# Mutating an antibody Fv against a DUF1904 family protein

The binder covers a mostly helical surface, interrupted by a short loop, on a DUF1904 family protein from Bacillota. This surface mixes charged and polar side chains with small hydrophobic patches.

Target sequence: MPKLVFKGVKIEEVKALSTQLVDTLAGIANAPRHVFTLECVENPFIYDGEIVTPAPVIQVQWIERGQVVRDQMATAIDQAVRSNGYDHVEIVFSELKKGDYYINAKVY

Starting antibody Fv: VH: QVQLVQSGAEVKKPGASVKVSCKAFGYTFTDNNMHWVRQAPGQGLEWVGWIIPIVDFTRYAQKFQGRVTMTRDTSISTAYMELSRLRSDDTAVYYCARLSYSSSGIEVSWGQGTMVTVSS VL: DIQMTQSPSSVSASVGDRVTIACQASQYVDDYLNWYQQRPGKAPQLLIYKASKLQSGVPSRFSGSGSGTDFTLTINSLQPEDFATYYCQQAHYSLRTFGGGTKLEIK

Predicted starting complex, target first:
């Protein structure tokens, strides 16, 4: 169920960190490994009229599991990304409400 | 390069507790997760639990729930496993194991093992 | 906890033989199934991960197959160094579980 969208992180870096990170997050969230999906998005960042290289932003779409789990997941994601040499990383959690999520037209 | 050095053998009486240490060398301690596995003499491998050092998260096999505590001290790159209310069937070699995931597989590094003998 | 059942518990075989070891999970584990080899007096070593992928340095005579709940380790053309105990382990769930082991003995 948790979906991680990486913005401002190189595809090869996300691929390399993914297996270890998912192992850790599956433990923290008490979920099987297969429910995690990782996306890598390449997009321009605009600041004051300029195209700039953004600091990484990782968006996490998940079913709410409480603040303790969120904090632990954020720490693990931050470590994984900053280990690749990034000095500044932002992580944003967005709740998937029950009833708002469909798989093959079946609601969950 | 990667090396896990465990504390020495222990002899305990039933009802006591034992705390086994596992000091890590050759990698950043919080980058990987640490598992504990035991093996009684002549028996198979038994997963005891694991710790995620970066967030001090633990989870234990049901058999050990309530009797085992896993901790770590990141300042000295050391993981600990404490097993309480020991009984004779806890006699086993206890291993720590570091798992490191990569594109070419899972690098598993084992400590040398700590023999814990529980006898009256 | 999820249970892993291995069969047989032991097998006698000769150098050059083909051996098949089975592992069954009590619940769905996808393909997150590992195989370990343990030689007497040594720590276990990973052979196969994700059901069928050979760990770096493992000879091609080892192969794994299966998904879901039923898994197989096959050793083609046994060598003297292959006489050991083999364990499956599921890693789909946070709580890892080993199978009971299969001891492979020289006939």
């Amino acid at each position: 169920m948790p979906k991680l969208v990486f913005k401002g992180v190189k595809i090869e870096e996300v691929k390399a960190l993914s297996t270890q990170l998912v192992d850790t997050l599956a433990g923290i969230a008490n979920a099987p490994r297969h429910v995690f999906t990782l996306e890598c998005v390449e997009n321009p960042f605009i600041y004051d009229g300029e195209i700039v290289t953004p600091a990484p932003v990782i968006q996490v779409q998940w079913i709410e599991r409480g603040q303790v789990v969120r904090d632990q997941m954020a720490t693990a994601i931050d470590q994984a990304v900053r280990s690749n040499g990034y000095d500044h990383v932002e992580i944003v959690f967005s709740e998937l409400k029950k009833g708002d999520y469909y798989i093959n037209a079946k609601v969950y | 390069q990667v090396q896990l050095v465990q504390s020495g053998a222990e002899v305990k009486k039933p009802g006591a507790s034992v705390k086994v240490s596992c000091k890590a060398f050759g990698y950043t301690f919080t980058d990987n997760n640490m598992h504990w596995v035991r093996q009684a003499p002549g028996q198979g491998l038994e997963w005891v639990g694991w710790i995620i050092p970066i967030v001090d998260f633990t989870r234990y096999a049901q058999k050990f729930q309530g009797r085992v505590t896993m901790t770590r001290d990141t300042s000295i790159s050391t993981a600990y496993m404490e097993l309480s209310r020991l009984r004779s069937d806890d006699t086993a070699v206890y291993y720590c194991a570091r798992l490191s995931y990569s594109s070419s597989g899972i690098e598993v590094s084992w400590g040398q093992g700590t023999m814990v003998t529980v006898s009256s | 906890d999820i249970q892993m059942t291995q069969s047989p518990s032991s097998v006698s075989a000769s150098v050059g033989d083909r051996v098949t070891i089975a592992c069954q999970a009590s619940q769905y584990v996808d393909d997150y199934l590992n195989w370990y080899q343990q030689r007497p007096g040594k720590a276990p070593q990973l052979l196969i991960y994700k059901a069928s992928k050979l760990q770096s340095g493992v000879p091609s005579r080892f192969s794994g197959s299966g998904s879901g709940t039923d898994f197989t380790l096959t050793i083609n053309s046994l060598q003297p160094e292959d006489f050991a105990t083999y364990y499956c382990q599921q890693a789909h769930y946070s709580l890892r579980t080993f199978g009971g082991g299969t001891k492979l003995e020289i006939k």

Residues are numbered sequentially along each chain, not by an antibody convention. Numbered binder residues are marked heavy-chain or light-chain, and all others are the target's. Every structure and outcome here is computed, and none has been confirmed by experiment. Each mutant is made from and compared with the incumbent, the best design so far.

1. In which direction, if any, does binding move with glutamine in place of heavy-chain Ile52 and glutamate in place of light-chain Tyr93? Downward: predicted binding deteriorates. The glutamine, in CDR-H2, still rests against target Thr24, but the glutamate, in CDR-L3, only grazes the Pro32 that tyrosine covered. Heavy-chain Asn33 gains a hydrogen bond to Asp23, while heavy-chain Tyr101 loses its backbone bond to Gln20. Polar replacements may suit these packing sites poorly, though neither can be blamed alone.

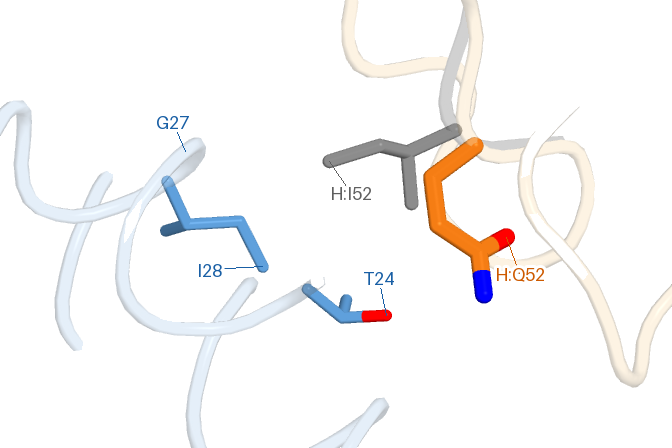
Glutamine (orange) in place of heavy-chain Ile52 (gray), with target Thr24, Gly27 and Ile28 (blue). Dashes in these pictures mark polar contacts in a single prediction; the text follows the consensus of the predictions, so the two can differ.

2. How would you characterise the effect of isoleucine in place of light-chain Ser94? Strongly unfavourable: predicted binding suffers badly. This CDR-L3 serine only brushes target Ala26 and Gly27, whereas isoleucine presses against both and against Asn30. Heavy-chain Ile52 gains contact with Gly27, and heavy-chain Arg59 loses its hydrogen bond to Asn30. A bulky, branched side chain probably crowds the end of the target helix.

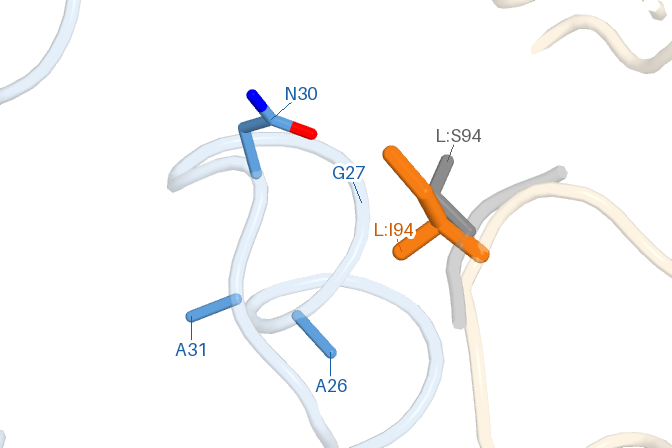
Isoleucine in place of light-chain Ser94, with target Ala26, Gly27, Asn30 and Ala31.

3. Does arginine in place of heavy-chain Ser103, together with tyrosine in place of light-chain Ala91, affect binding? It seems to: predicted binding improves, and this mutant becomes the incumbent. The CDR-H3 serine has no stable contact, but arginine forms a salt bridge with target Glu12 and lies against Lys15 despite their like charges. In CDR-L3, tyrosine packs against Arg33, which alanine scarcely reaches. Heavy-chain Asn33 also gains a hydrogen bond to Asp23. The credit belongs to the pair.

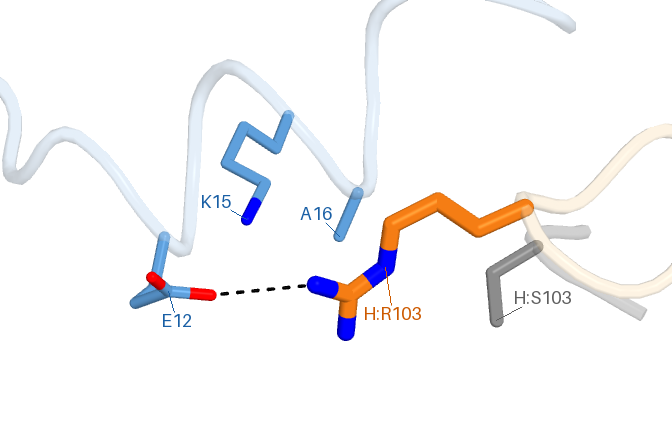
Arginine in place of heavy-chain Ser103, with target Glu12, Lys15 and Ala16.

4. Does the mutant with valine in place of light-chain Tyr93 bind more tightly than the incumbent? No, it is predicted to bind about as tightly, and tyrosine stays. Both side chains sit against target Pro32. The proline ring apparently accepts a small nonpolar partner as readily as an aromatic one.

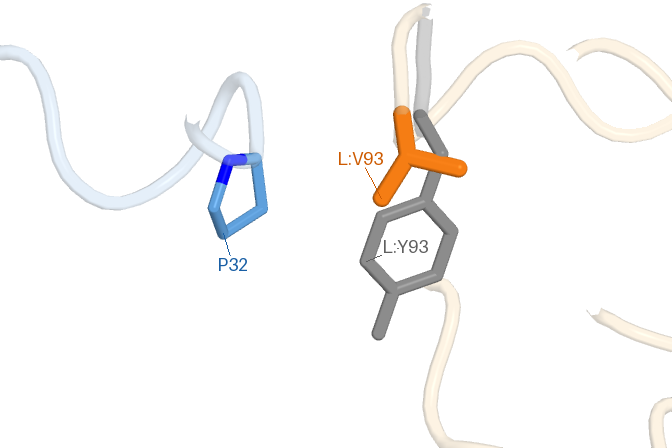
Valine in place of light-chain Tyr93, with target Pro32.

5. Does histidine in place of light-chain Tyr91 improve binding, or is it a liability? It is a predicted liability. Histidine keeps the packing against target Arg33 and even adds a hydrogen bond to it, while heavy-chain Arg103 stops packing against Lys15. The larger tyrosine ring may be a better partner for the flat, positive end of arginine, an advantage the new bond would not replace.

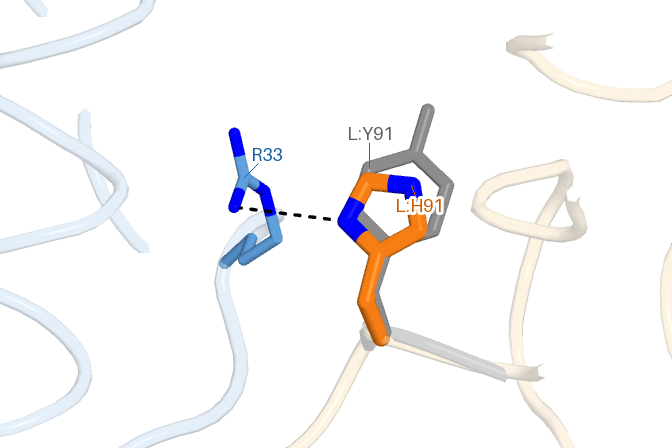
Histidine in place of light-chain Tyr91, with target Arg33.

6. Is the mutant with glutamine in place of light-chain Tyr91 an improvement over the incumbent? No, it is a predicted step backward. Where the ring lies against target Arg33, glutamine makes only glancing contact with that residue and Asp23. Heavy-chain Asn33 loses its hydrogen bond to Asp23, and heavy-chain Tyr101 its backbone bond to Gln20. The ring may therefore both cover Arg33 and steady nearby polar contacts.

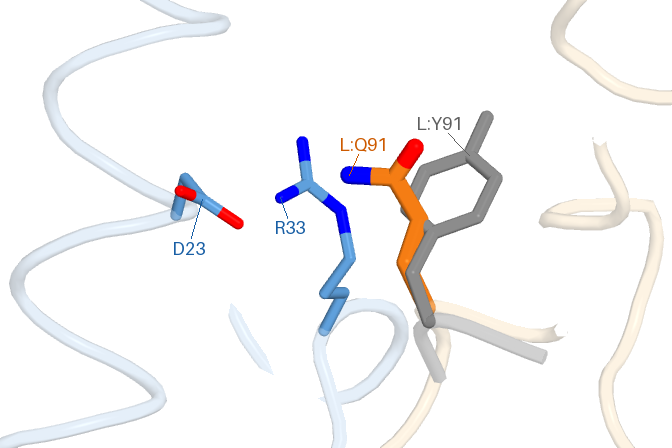
Glutamine in place of light-chain Tyr91, with target Asp23 and Arg33.

7. Which way, if at all, does binding shift with arginine in place of light-chain Tyr91? Sharply downward: modelled binding deteriorates a great deal. Arginine gains a salt bridge to target Asp23, but exchanges the packing against Arg33 for a positive charge close beside it. The same two heavy-chain hydrogen bonds disappear as with glutamine. Repulsion, added to the loss of the ring, plausibly outweighs the salt bridge.

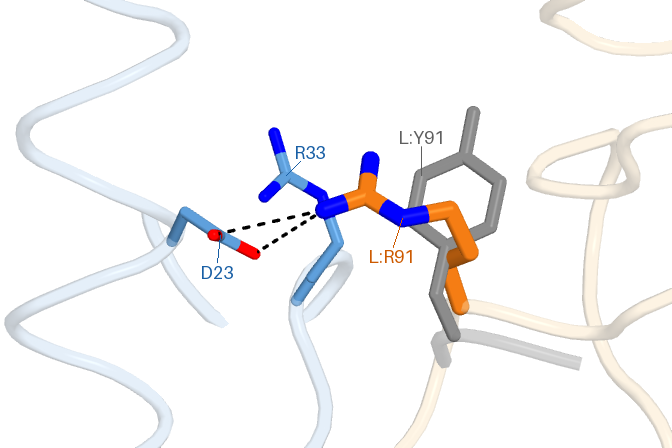
Arginine in place of light-chain Tyr91, with target Asp23 and Arg33.

8. What is the effect of lysine in place of heavy-chain Arg103? Neutral: predicted binding is essentially unaltered, and arginine stays. Lysine holds no lasting contact, giving up the salt bridge to target Glu12 and the packing against Lys15, but also escaping that residue's like charge. These changes may cancel, or the contacts may be worth little. Either way, the salt bridge looks dispensable.

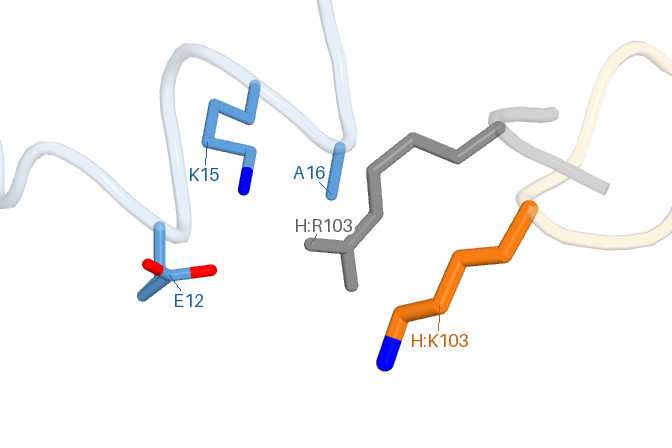
Lysine in place of heavy-chain Arg103, with target Glu12, Lys15 and Ala16.

9. Does proline in place of heavy-chain Ile54 make a difference to binding? It seems to: computed binding weakens. Proline lies against target Gln79 just as isoleucine does, but contact with Ile28 passes from heavy-chain Val55 to heavy-chain Ile52, and heavy-chain Arg103 loses its salt bridge. Because proline restricts the backbone, it may reshape CDR-H2 unfavourably.

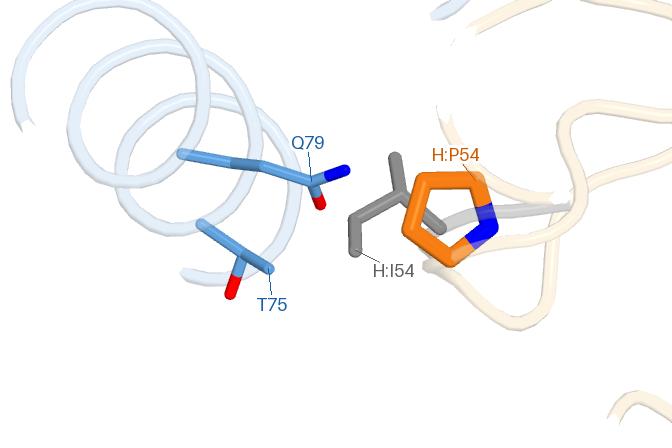
Proline in place of heavy-chain Ile54, with target Thr75 and Gln79.

10. Does the mutant with leucine in place of heavy-chain Phe57 bind more tightly than the incumbent? Yes, it is predicted to, and it becomes the new incumbent. The CDR-H2 phenylalanine rests on target Gly27 and Ile28, whereas leucine only skims these and Gln72. Heavy-chain Ile52 shifts from Thr24 to Gly27, and heavy-chain Arg59 trades its hydrogen bond to Asn30 for one to the Ile28 backbone. The smaller side chain may let its neighbours settle better against the helix.

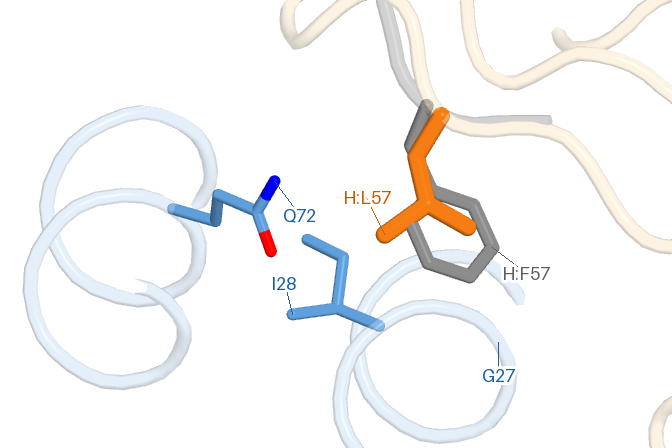
Leucine in place of heavy-chain Phe57, with target Gly27, Ile28 and Gln72.

11. Is alanine in place of light-chain Ser94 a help to binding, or a liability? Neither: it is predicted to be neutral, and serine stays. Both residues make only faint contact with target Ala26, Gly27 and Asn30. Taken with the isoleucine mutant, this suggests that small size matters here more than the hydroxyl does.

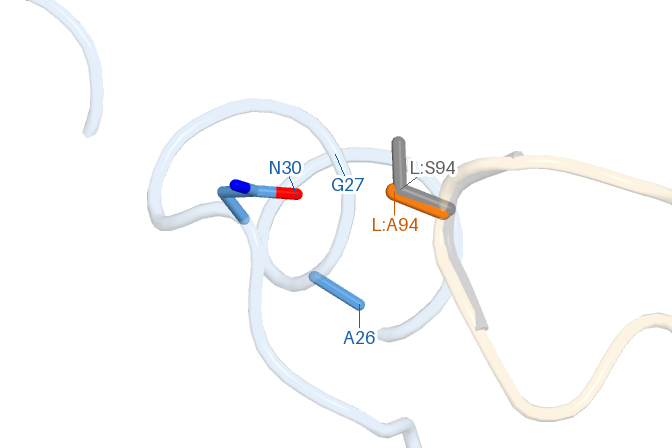
Alanine in place of light-chain Ser94, with target Ala26, Gly27 and Asn30.

12. Do glutamine in place of heavy-chain Asn33 and tyrosine in place of light-chain Asp30 improve on the incumbent? No, the prediction is a large step backward. In CDR-H1, asparagine hydrogen-bonds to target Asp23 and Thr24, while the longer glutamine bonds to Gln20 and Asp23. In CDR-L1, tyrosine covers His34, which aspartate hardly reaches. Heavy-chain Ile52 also regains contact with Thr24. The redirected bond or the added bulk could be responsible, and this mutant cannot separate them.

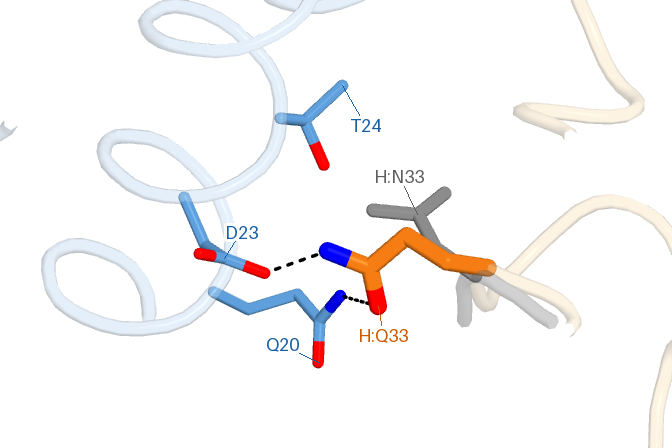
Glutamine in place of heavy-chain Asn33, with target Gln20, Asp23 and Thr24.

13. In which direction, if any, does binding go with proline in place of heavy-chain Asn33 and serine in place of heavy-chain Arg103? Steeply downward, by prediction. Proline forfeits the hydrogen bonds to target Asp23 and Thr24, and heavy-chain Tyr101 loses its own bond to Asp23. Serine gives up Glu12 and Lys15 and merely brushes Thr19. Since lysine sheds the arginine's contacts at no clear cost, the broken network around Asp23 is the likelier cause, though it is not isolated.

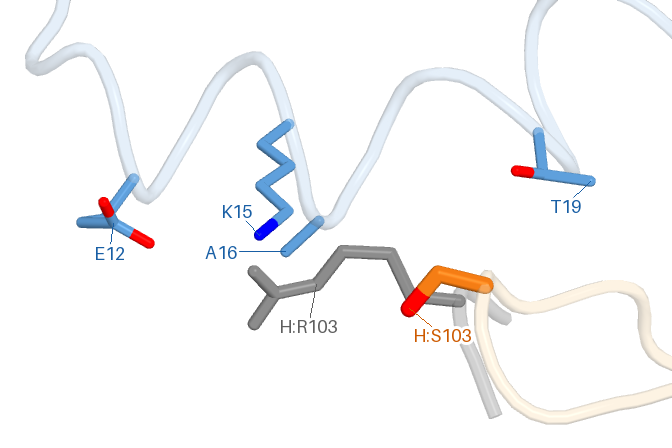
Serine in place of heavy-chain Arg103, with target Glu12, Lys15, Ala16 and Thr19.

14. How would you describe the effect of phenylalanine in place of heavy-chain Leu57 with threonine in place of heavy-chain Ser102? Unfavourable: modelled binding suffers. The ring returns to target Gly27 and Ile28, and heavy-chain Ile52 and heavy-chain Arg59 revert to their earlier partners. In CDR-H3, threonine lacks the serine's backbone hydrogen bond to Thr19, and elsewhere heavy-chain Asn33 lets go of Asp23. Undoing the helpful leucine could explain the decline, but this mutant leaves threonine's share open.

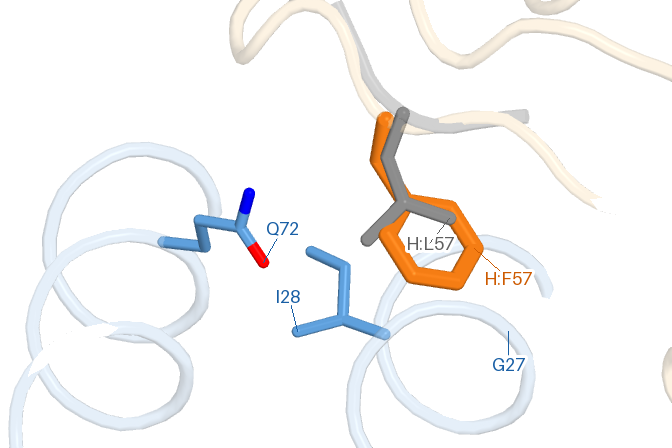
Phenylalanine in place of heavy-chain Leu57, with target Gly27, Ile28 and Gln72.

15. Does phenylalanine in place of heavy-chain Ile52 affect how the antibody binds? It seems to: predicted binding weakens greatly. Isoleucine lies against target Gly27, while the ring spans both Thr24 and Gly27, and heavy-chain Leu57 now packs against Ile28. These added contacts do not explain the loss. One possibility is that the ring is too large for CDR-H2 to seat well.

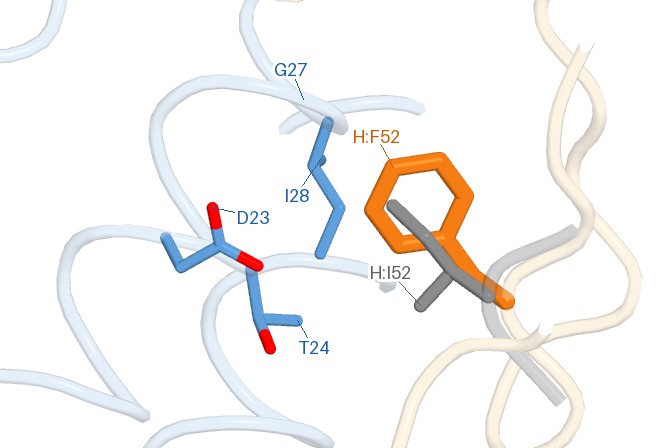
Phenylalanine in place of heavy-chain Ile52, with target Asp23, Thr24, Gly27 and Ile28.

16. With arginine in place of light-chain His92 and tyrosine in place of light-chain Arg96, does the mutant bind more tightly than the incumbent? No, it is expected to bind far less tightly. The new arginine keeps histidine's hydrogen bonds to the target Arg33 backbone and to His34, but loses its packing against Pro32 and His34. Tyrosine replaces the salt bridge to Asp23 with hydrogen bonds to Asp23 and Arg33, removing a like charge near the latter. The lost packing, the lost charge pair or both may account for the drop.

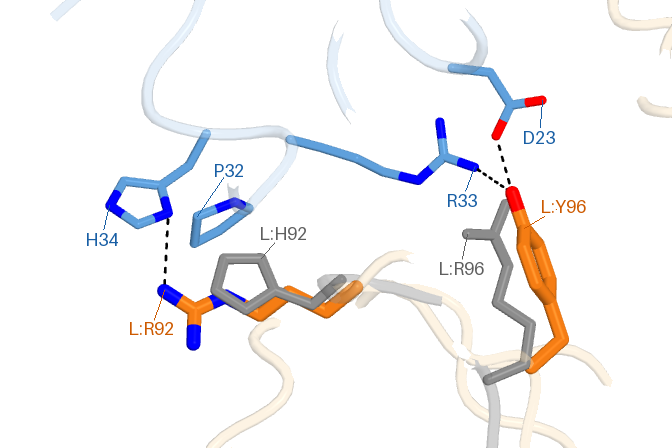
Arginine in place of light-chain His92 and tyrosine in place of light-chain Arg96, with target Asp23, Pro32, Arg33 and His34.

17. Does threonine in place of heavy-chain Ser102, on its own, improve binding, or is it a liability? Neither: the predicted effect is neutral, and serine stays. The backbone hydrogen bond to target Thr19 disappears with no stable contact to replace it, so that bond seems to matter little. This points to phenylalanine as the cause of the decline in mutant 14.

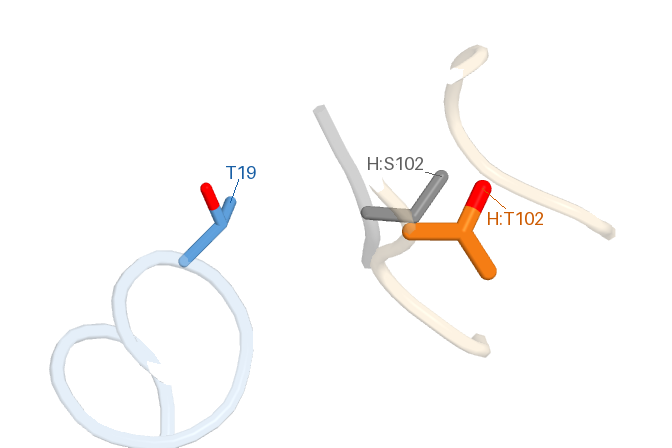
Threonine in place of heavy-chain Ser102, with target Thr19.

The best design overall is mutant 10, which is predicted to bind far better than the starting antibody. It carries leucine in place of heavy-chain Phe57, arginine in place of heavy-chain Ser103 and tyrosine in place of light-chain Ala91.

Final sequence: VH: QVQLVQSGAEVKKPGASVKVSCKAFGYTFTDNNMHWVRQAPGQGLEWVGWIIPIVDLTRYAQKFQGRVTMTRDTSISTAYMELSRLRSDDTAVYYCARLSYSRSGIEVSWGQGTMVTVSS VL: DIQMTQSPSSVSASVGDRVTIACQASQYVDDYLNWYQQRPGKAPQLLIYKASKLQSGVPSRFSGSGSGTDFTLTINSLQPEDFATYYCQQYHYSLRTFGGGTKLEIK

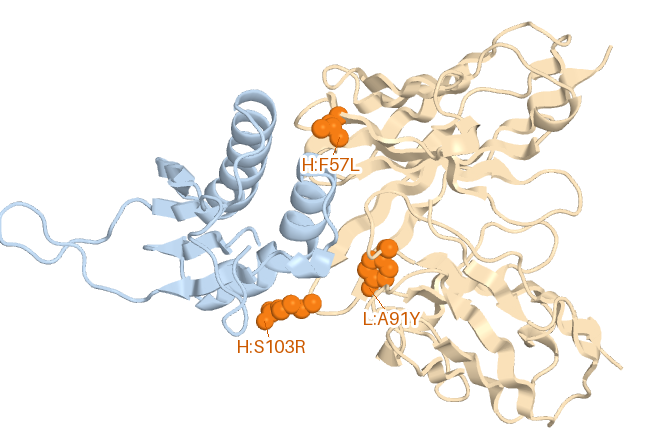
The whole final complex, with the target pale blue, the binder pale orange and the side chains that differ from the start as orange spheres.

Against this target, the predictions favour a polar network centred on Asp23. Heavy-chain Asn33 and heavy-chain Tyr101 hydrogen-bond to it, light-chain Arg96 supplies the opposite charge, and heavy-chain Trp50 packs alongside. Every mutant that replaces the asparagine or the arginine fares much worse, although each carries a second mutation.

Around target Pro32, Arg33 and His34, they favour packing from CDR-L3. Tyrosine at light-chain position 91 outperforms histidine, glutamine and especially arginine. Light-chain His92 is best kept, light-chain position 93 accepts tyrosine or valine, and light-chain position 94 calls for something as small as serine or alanine.

Over target Gly27, Ile28, Thr75 and Gln79, they favour moderate aliphatic side chains: isoleucine at heavy-chain positions 52 and 54 and leucine at 57, beside the unvaried heavy-chain Val55. The edge near Glu12 and Thr19 is more tolerant, taking arginine or lysine at heavy-chain position 103 and serine or threonine at 102.

The choices to avoid are phenylalanine at heavy-chain position 52 or 57, proline at heavy-chain position 54, bulk at light-chain position 94 and further positive charge beside target Arg33. On this surface, predicted binding appears to depend more on fit than on added contact.